Designing an antibody against a helix-turn-helix protein

The target is a helix-turn-helix DNA-binding domain protein, and the binder is an antibody Fv.

Target sequence: MTTTLLNKAVAQRLGLSESGVSRLRSGSRFPSLAVMQDIEAAFGWTVQDQSDAIRGNTWTSGFEEALSGYAEEHAEDDESVNA

Starting design: VH: EVQLQQSGPELVKPGASVKISCKASGYTFTSHLMNWVKQSHGKSLEWIGDILPRTGGTSYNQKFKARATLTVDKSSSTAYMELRSLTSEDSAVYYCVKTSVSSGNGIYFAVWGTGTTVTVSS VL: DIVMTQSPASLAVSLGQRATISCRASKSLSRSGKNKLHWYQQKPGQPPKLLIYLADKLASGVPVRFSGSGSGTDFTLNIHPVEEEDVATYYCQHGLSWPPTFGSGTKLEIK

Predicted starting complex, target first:
């Protein structure tokens, strides 16, 4: 599953660059506290659970789960440009 | 205590726009999604969209995306919804709603505003 | 979008009896073992109020005569015993994904 369009939508929601979102999703970079708070507000994945996922090496799977409902909408947006 | 106080009723003509305000108090405004929900004639409820006040980032129901604009003023803890090109189908009560989202609970609407009645009359 | 179908559209029940309201989703609402289905009560002239979350958990302050059950696509709200103050419209809502969507509502009246 990709998404370049999911990265764009998540970046817009969180006030981040698309490349910043890509690094978060791959786990090559972990978020600052401010970004962790925005992830919690937008997707419901708590700062505590994010911290636990970083420490337990489960960040990437945790973030993809947090995005899963949002991913469904934006996948649909890609393909439903026609009314 | 969380309170969402909305602006008063609006009577508008078809083709016009309306902008509704929602003043939040009792919680950290910038840290929670603010949602907007339409209720047509005391029945159907429809999610219009949401905004994350800290970033200004929005998400919209495709049904409303072309005509709705969500904004915030962080300094006054106030959210706004503008709806353009109004028709009689837009006559409804509009609610702002503070979302509690958690990965365990999903999206649910914990605290509802006082409601704003919009009447579109020809 | 996930379509939420409620039945019946209206229901009249005698005081003290059981009211049963049904909600069906067009796809499973289960994720990670939790059903992202919520119920709201709306009394005339008031905003909706959260009643039940995650299919079967009571929101704060909600009396135990309200209960929710079901999983996957089929869910039920039960009110037993029905009291005068329960006259309202009840809505189900899925919170699995964006956009969240609502059922069309069930109006409860007392016979």
């Amino acid at each position: 599953m990709t998404t370049t369009l999911l990265n764009k939508a998540v970046a817009q929601r969180l006030g981040l660059s698309e490349s910043g979102v890509s690094r978060l999703r791959s786990g090559s970079r972990f978020p600052s506290l401010a970004v962790m708070q925005d992830i919690e507000a937008a997707f419901g994945w708590t700062v505590q659970d994010q911290s636990d996922a970083i420490r337990g090496n489960t960040w990437t799977s945790g973030f993809e789960e947090a995005l899963s409902g949002y991913a469904e909408e934006h996948a649909e947006d890609d393909e439903s440009v026609n009314a | 205590e969380v309170q969402l106080q909305q602006s008063g009723p609006e009577l508008v003509k078809p083709g016009a726009s309306v902008k509704i305000s929602c003043k939040a108090s009792g919680y950290t405004f910038t840290s929670h999604l603010m949602n907007w929900v339409k209720q047509s004639h005391g029945k159907s409820l429809e999610w219009i969209g949401d905004i994350l006040p800290r970033t200004g980032g929005t998400s919209y129901n495709q049904k409303f995306k072309a005509r709705a604009t969500l904004t915030v003023d962080k300094s006054s803890s106030t959210a706004y919804m503008e709806l353009r090109s109004l028709t009689s189908e837009d006559s409804a009560v509009y609610y702002c709603v503070k979302t509690s989202v958690s990965s365990g609970n999903g999206i649910y609407f914990a605290v509802w505003g006082t409601g704003t009645t919009v009447t579109v009359s020809s | 979008d996930i379509v939420m179908t409620q039945s019946p559209a209206s229901l009249a029940v005698s005081l003290g009896q059981r009211a049963t309201i049904s909600c069906r989703a067009s796809k499973s609402l289960s994720r990670s073992g939790k059903n992202k289905l919520h119920w709201y009560q709306q009394k005339p002239g008031q905003p909706p109020k959260l009643l039940i979350y995650l299919a079967d958990k009571l929101a704060s302050g909600v009396p135990v005569r309200f209960s929710g059950s079901g999983s996957g696509t089929d869910f039920t709200l039960n009110i037993h015993p029905v009291e005068e103050e329960d006259v309202a419209t009840y809505y189900c809502q899925h919170g699995l994904s964006w956009p969240p969507t609502f059922g069309s509502g069930t109006k409860l009246e007392i016979k």

The site is mostly helical and rich in acidic residues. It includes Q12 to G15, a stretch around D38 to G44, and a helix running from E65 to D77. The heavy chain meets the first two regions and the light chain the third. Numbering is sequential along each chain.

All structures and outcomes here come from computer predictions of the interface, not from measurement. Each variant is compared with the parent, the best design so far.

1. What do heavy-chain I107L and light-chain R31K do? I107 has no steady target contact, while R31 hydrogen-bonds to target S68 and forms a salt bridge with E72. Prediction: the modelled interaction gets stronger, and this variant becomes the parent. K31 gives up the salt bridge but keeps S68, packs against E65 and hydrogen-bonds to its backbone. Lysine may fit this helix better, though L107, still without steady contact, could contribute indirectly.

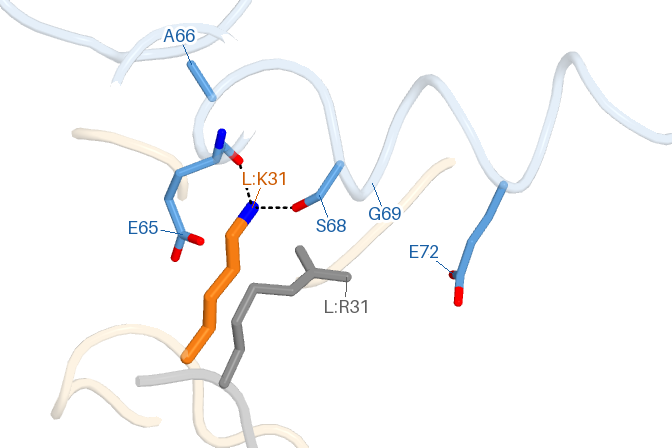
Light-chain R31K near target E65, S68 and E72, with the old side chain gray, the new one orange and target residues blue. Throughout, dashed lines are the polar contacts of just the one model drawn; the text counts only contacts that most of the models share.

2. How do heavy-chain G104I and light-chain P99Y fare? G104 grazes target G44, and P99 grazes E73. Prediction: computed affinity is about the same, so the parent stays. Y99 packs against E73, I104 finds no steady partner, and the pose shifts. Heavy-chain contacts form with target Q12 and L14, but light-chain W98 loses E73 and heavy-chain T55 loses its bond to R13. Gains and losses may cancel.

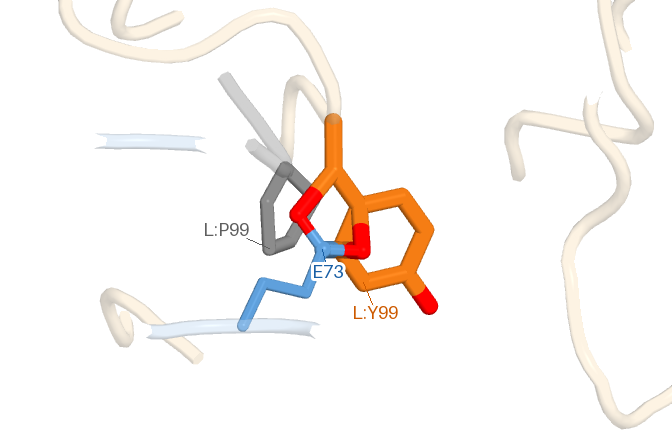
Light-chain P99Y beside target E73.

3. What follows from heavy-chain N105S with light-chain S97G? N105 has no steady contact, and S97 rests against target G69. Prediction: the pair is computed to be unfavorable and is dropped. S105 remains unengaged, G97 only brushes G69, and neighboring W98 loses its packing there. Because target G69 has no side chain, the binder probably needs to supply the atoms for a close fit.

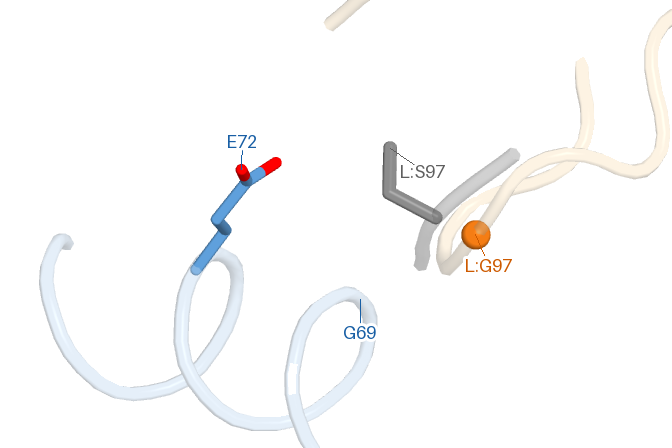
Light-chain S97G with target G69 and E72.

4. What about heavy-chain L52N and N105V? L52 packs against target D38, while N105 has no regular partner. Prediction: the modelled interaction gets much weaker, and neither mutation is kept. No reliable pose emerges, so new contacts cannot be read. Polar asparagine may be a poor substitute for leucine's packing, but V105 could share responsibility.

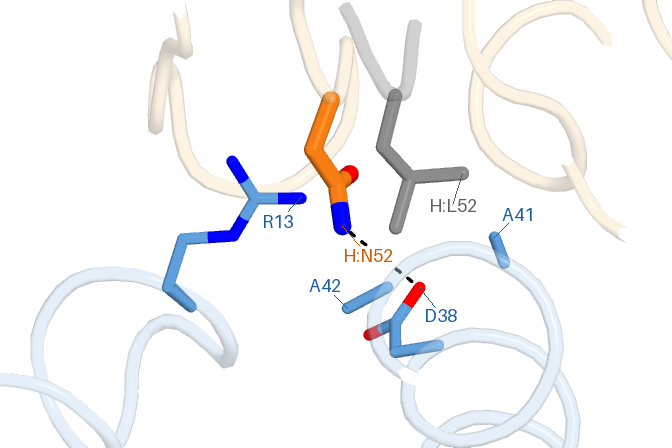
Heavy-chain L52N with target R13, D38, A41 and A42.

5. How does the interface respond to heavy-chain I51L and light-chain S32I? I51 lightly touches target R13, and S32 lightly touches E65. Prediction: computed affinity is lower, and the parent stays. L51 has no steady contact, I32 packs against E65, and heavy-chain S59 gains a hydrogen bond to target Y70. These gains do not explain the decline, though a nonpolar group beside glutamate may be costly.

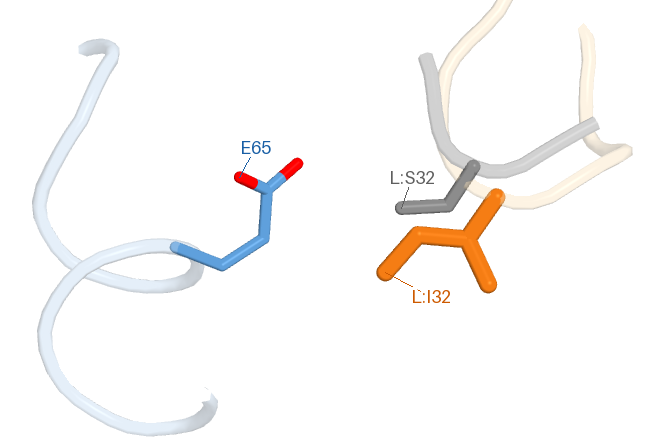
Light-chain S32I beside target E65.

6. What happens with heavy-chain L52P and light-chain S97Y? L52 lies against target D38, and S97 against G69. Prediction: the combination is computed to be strongly unfavorable and is discarded. The complex has no dependable pose. Proline may distort the heavy-chain loop, or tyrosine may be too large for the close approach to G69.

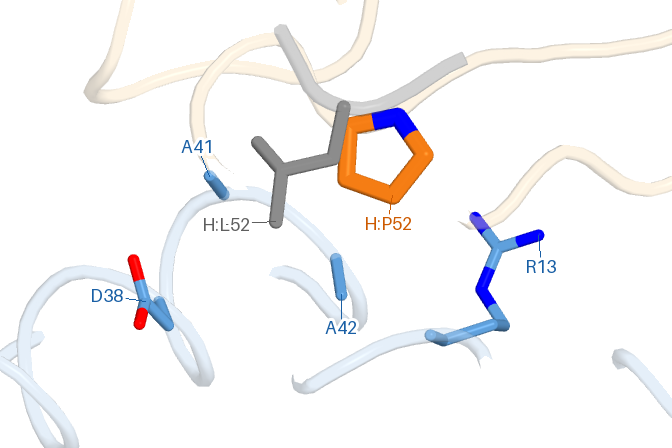
Heavy-chain L52P with target R13, D38, A41 and A42.

7. What comes of heavy-chain R54Y and N105F? R54 packs against target D38 and forms a salt bridge with it, whereas N105 has no steady contact. Prediction: modelled affinity is much lower, so the parent stands. The binder's placement is uncertain. Tyrosine cannot replace arginine's charge, a plausible cost, although bulky F105 may also interfere.

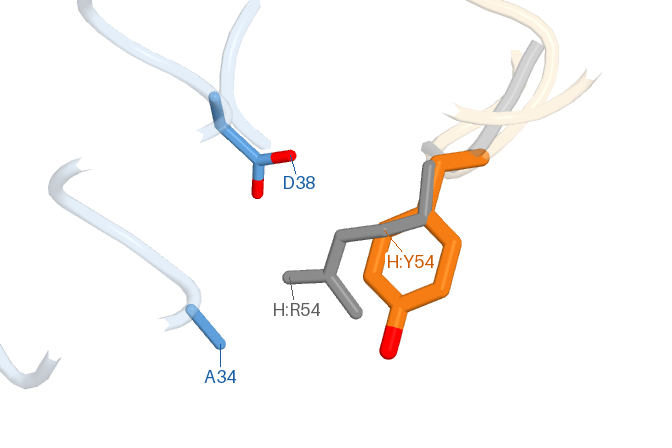
Heavy-chain R54Y overlaid on the parent's pose, with target A34 and D38.

8. What is the effect of heavy-chain L33Q and T55S? L33 packs against target A42, while T55 packs against L14 and hydrogen-bonds to the R13 backbone. Prediction: the modelled interaction gets much weaker, and both are dropped. Q33 packs against A41 and bonds to its backbone, and S55 bonds to the L14 backbone. Heavy-chain L52 gains packing, while light-chain S97 loses G69. The new hydrogen bonds may not repay the loss of nonpolar surface at positions 33 and 55.

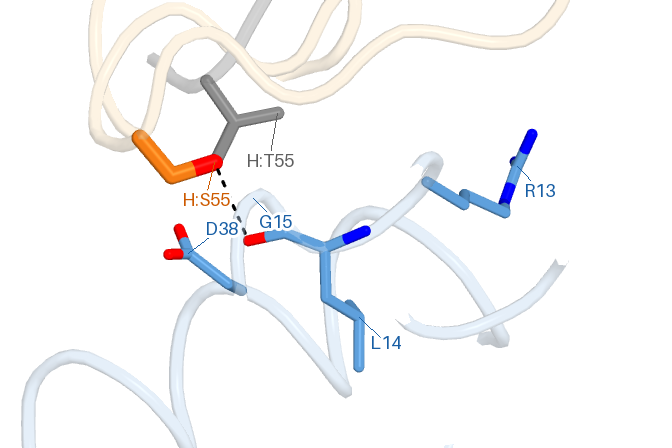
Heavy-chain T55S with target R13, L14, G15 and D38.

9. Where do heavy-chain D50R and G104F lead? D50 forms a salt bridge with target R13, and G104 skims G44. Prediction: the pair is computed to be highly unfavorable, leaving the parent in place. No trustworthy pose results. Reversing the charge probably sets arginine against arginine, and F104 may add crowding.

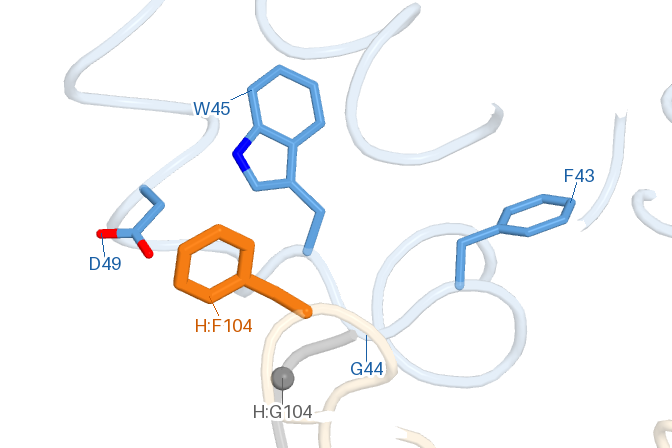
Heavy-chain G104F overlaid on the parent's pose, with target F43, G44, W45 and D49.

10. How do heavy-chain G57L and T58D perform? Both original residues brush target Q12 and R13, and T58 also brushes Y70. Prediction: computed affinity falls sharply, and neither is kept. The pose is unresolved. The loop may need glycine's small size or flexibility, and aspartate might suit this spot poorly even with R13 nearby.

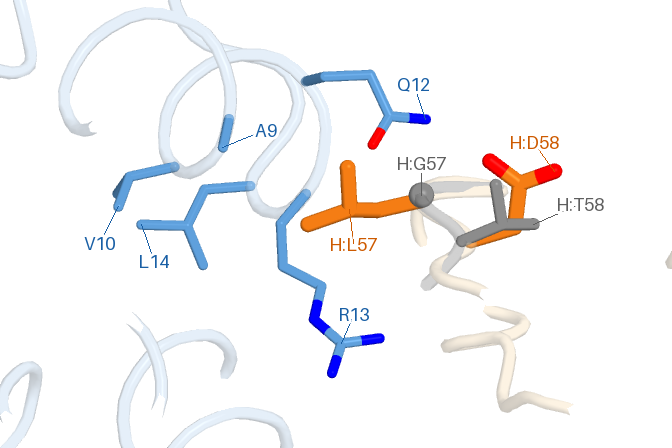
Heavy-chain G57L and T58D overlaid on the parent's pose, with target A9, V10, Q12, R13 and L14.

11. What do heavy-chain L33R and R54K change? L33 rests on target A42, and R54 packs and pairs with D38. Prediction: the modelled interaction becomes far weaker, so the parent remains. There is no reliable pose to inspect. R33 would bring positive charge to an alanine patch near target R13, a likely penalty. K54 keeps its charge but may lack arginine's reach.

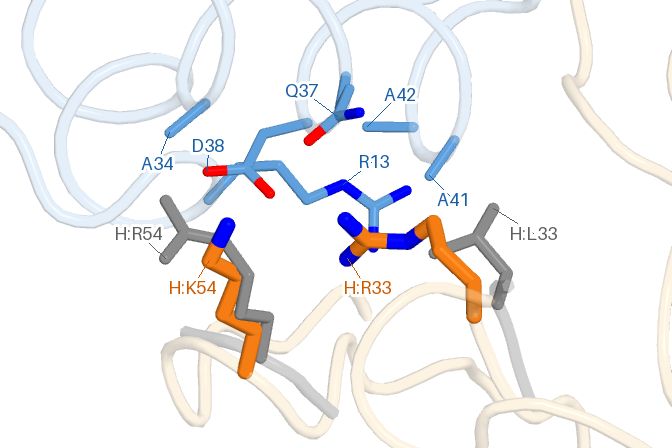
Heavy-chain L33R and R54K overlaid on the parent's pose, with target R13, A34, Q37, D38, A41 and A42.

12. What results from heavy-chain S59G and light-chain S32A? S59 packs against target Y70, and S32 grazes E65. Prediction: modelled affinity is lower, and the variant is set aside. G59 only skims R13, while A32 still grazes E65. The pose shifts, and light-chain W98 loses G69. Removing the side chain against Y70 may loosen the fit, though both mutations also remove a hydroxyl.

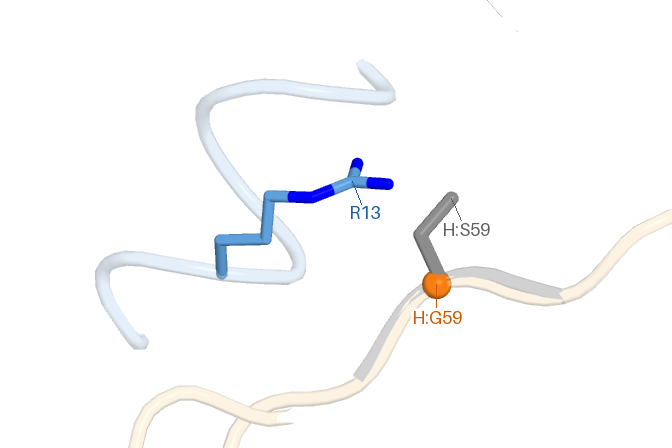
Heavy-chain S59G near target R13, with the parent overlaid on the new pose.

13. What about heavy-chain S31Q with S59F? S31 lightly touches target A41, and S59 lies against Y70. Prediction: the pair is computed to be roughly neutral, and the parent stays. Q31 brushes Q37 and A41, while F59 packs against A9, R13, F43 and H74. Heavy-chain G57 and V101 gain contacts, but light-chain W98 loses G69. The ring seems to fit, with its gains perhaps offset by lost packing on Y70 and G69.

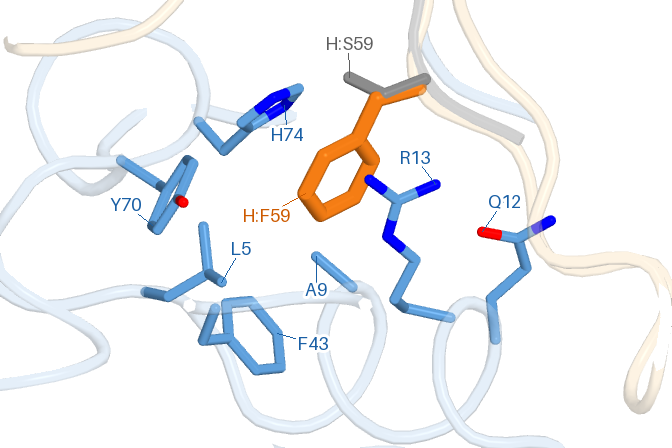
Heavy-chain S59F among target residues including A9, R13, F43, Y70 and H74.

14. How do heavy-chain S31V and N105G fare? S31 grazes target A41, and N105 has no steady partner. Prediction: the modelled interaction gets much stronger, making this the new parent. V31 still only grazes A41, and G105 brushes G44 and T46. Elsewhere in the heavy chain, G106 forms a backbone-to-backbone hydrogen bond with target G44, L107 packs against F43, and T55 against G15. Glycine may let the loop settle closer in a way that serine, valine and phenylalanine would not, but its effect cannot be separated from that of V31.

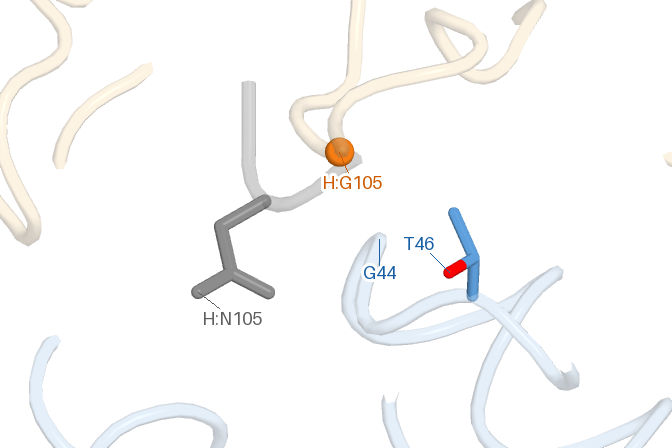
Heavy-chain N105G near target G44 and T46, with the parent overlaid on the new pose.

15. What follows from heavy-chain L33W and D50R? L33 now packs against target R13, A41 and A42, and D50 forms its salt bridge with R13. Prediction: computed affinity is far lower, and both are discarded. As in the earlier D50R variant, no dependable pose appears. Repulsion from R13 is again plausible, and tryptophan may overfill the space beside the alanines.

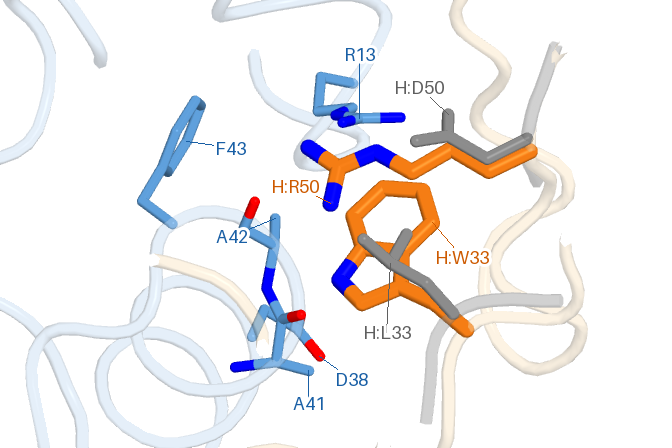
Heavy-chain L33W and D50R overlaid on the parent's pose, with target R13, D38, A41, A42 and F43.

16. What do heavy-chain L33M and F109L do? L33 lies against target R13, A41 and A42, while F109 has no steady contact. Prediction: the pair is computed to be favorable and is carried forward. M33 keeps the same partners, and L109 remains unengaged. Heavy-chain L52 gains packing on target L14, T58 bonds to the Q12 backbone, and T55 moves its hydrogen bond from R13 to L14. The contacts of T55 with G15 and G106 with G44 are lost. Flexible, nonpolar methionine may ease this rearrangement, though L109 could act indirectly.

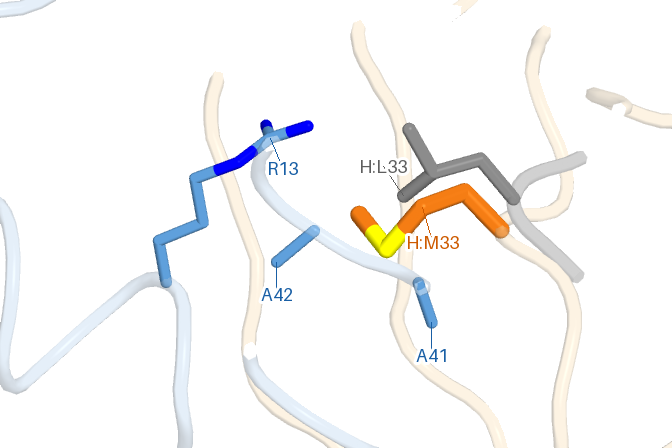
Heavy-chain L33M with target R13, A41 and A42.

Variant 16 is the best design overall, with a confidently modelled interface and much higher predicted affinity than the start. It carries heavy-chain S31V, L33M, N105G, I107L and F109L, plus light-chain R31K.

Final design: VH: EVQLQQSGPELVKPGASVKISCKASGYTFTVHMMNWVKQSHGKSLEWIGDILPRTGGTSYNQKFKARATLTVDKSSSTAYMELRSLTSEDSAVYYCVKTSVSSGGGLYLAVWGTGTTVTVSS VL: DIVMTQSPASLAVSLGQRATISCRASKSLSKSGKNKLHWYQQKPGQPPKLLIYLADKLASGVPVRFSGSGSGTDFTLNIHPVEEEDVATYYCQHGLSWPPTFGSGTKLEIK

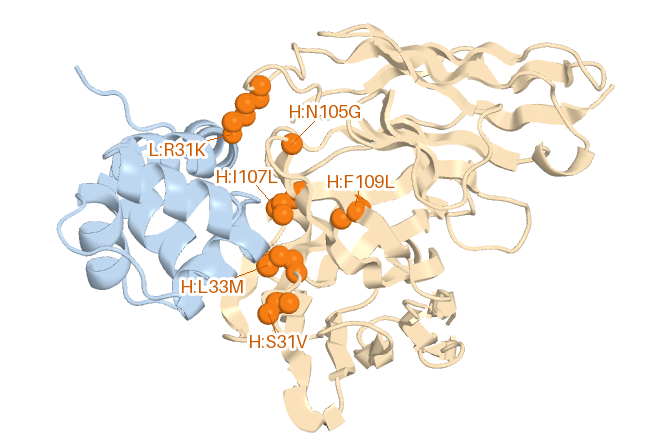
The final complex, with the target pale blue, the binder pale orange and side chains that differ from the start shown as orange spheres.

What does this target want from a binder? Every mutation was tested in a pair, so individual preferences are inferences. In the heavy chain, the predictions favor acidic D50 opposite target R13 and basic R54 opposite D38. Around these they favor nonpolar packing, with methionine or leucine at 33 against A41 and A42, L52 against L14 and D38, and T55 against L14. They also favor glycine at 57 and 105, with V101 and L107 lying along target E40, F43 and G44.

In the light chain, the predictions favor K27 pairing with target E72, K31 and S32 hydrogen-bonding around E65 and S68, and small S97 beside aromatic W98 at G69, Y70 and E73. They argue against reversing the charge at heavy-chain 50, removing it at 54, placing polar or very bulky residues at 33, putting asparagine or proline at 52, and disturbing the light chain's close fit at G69.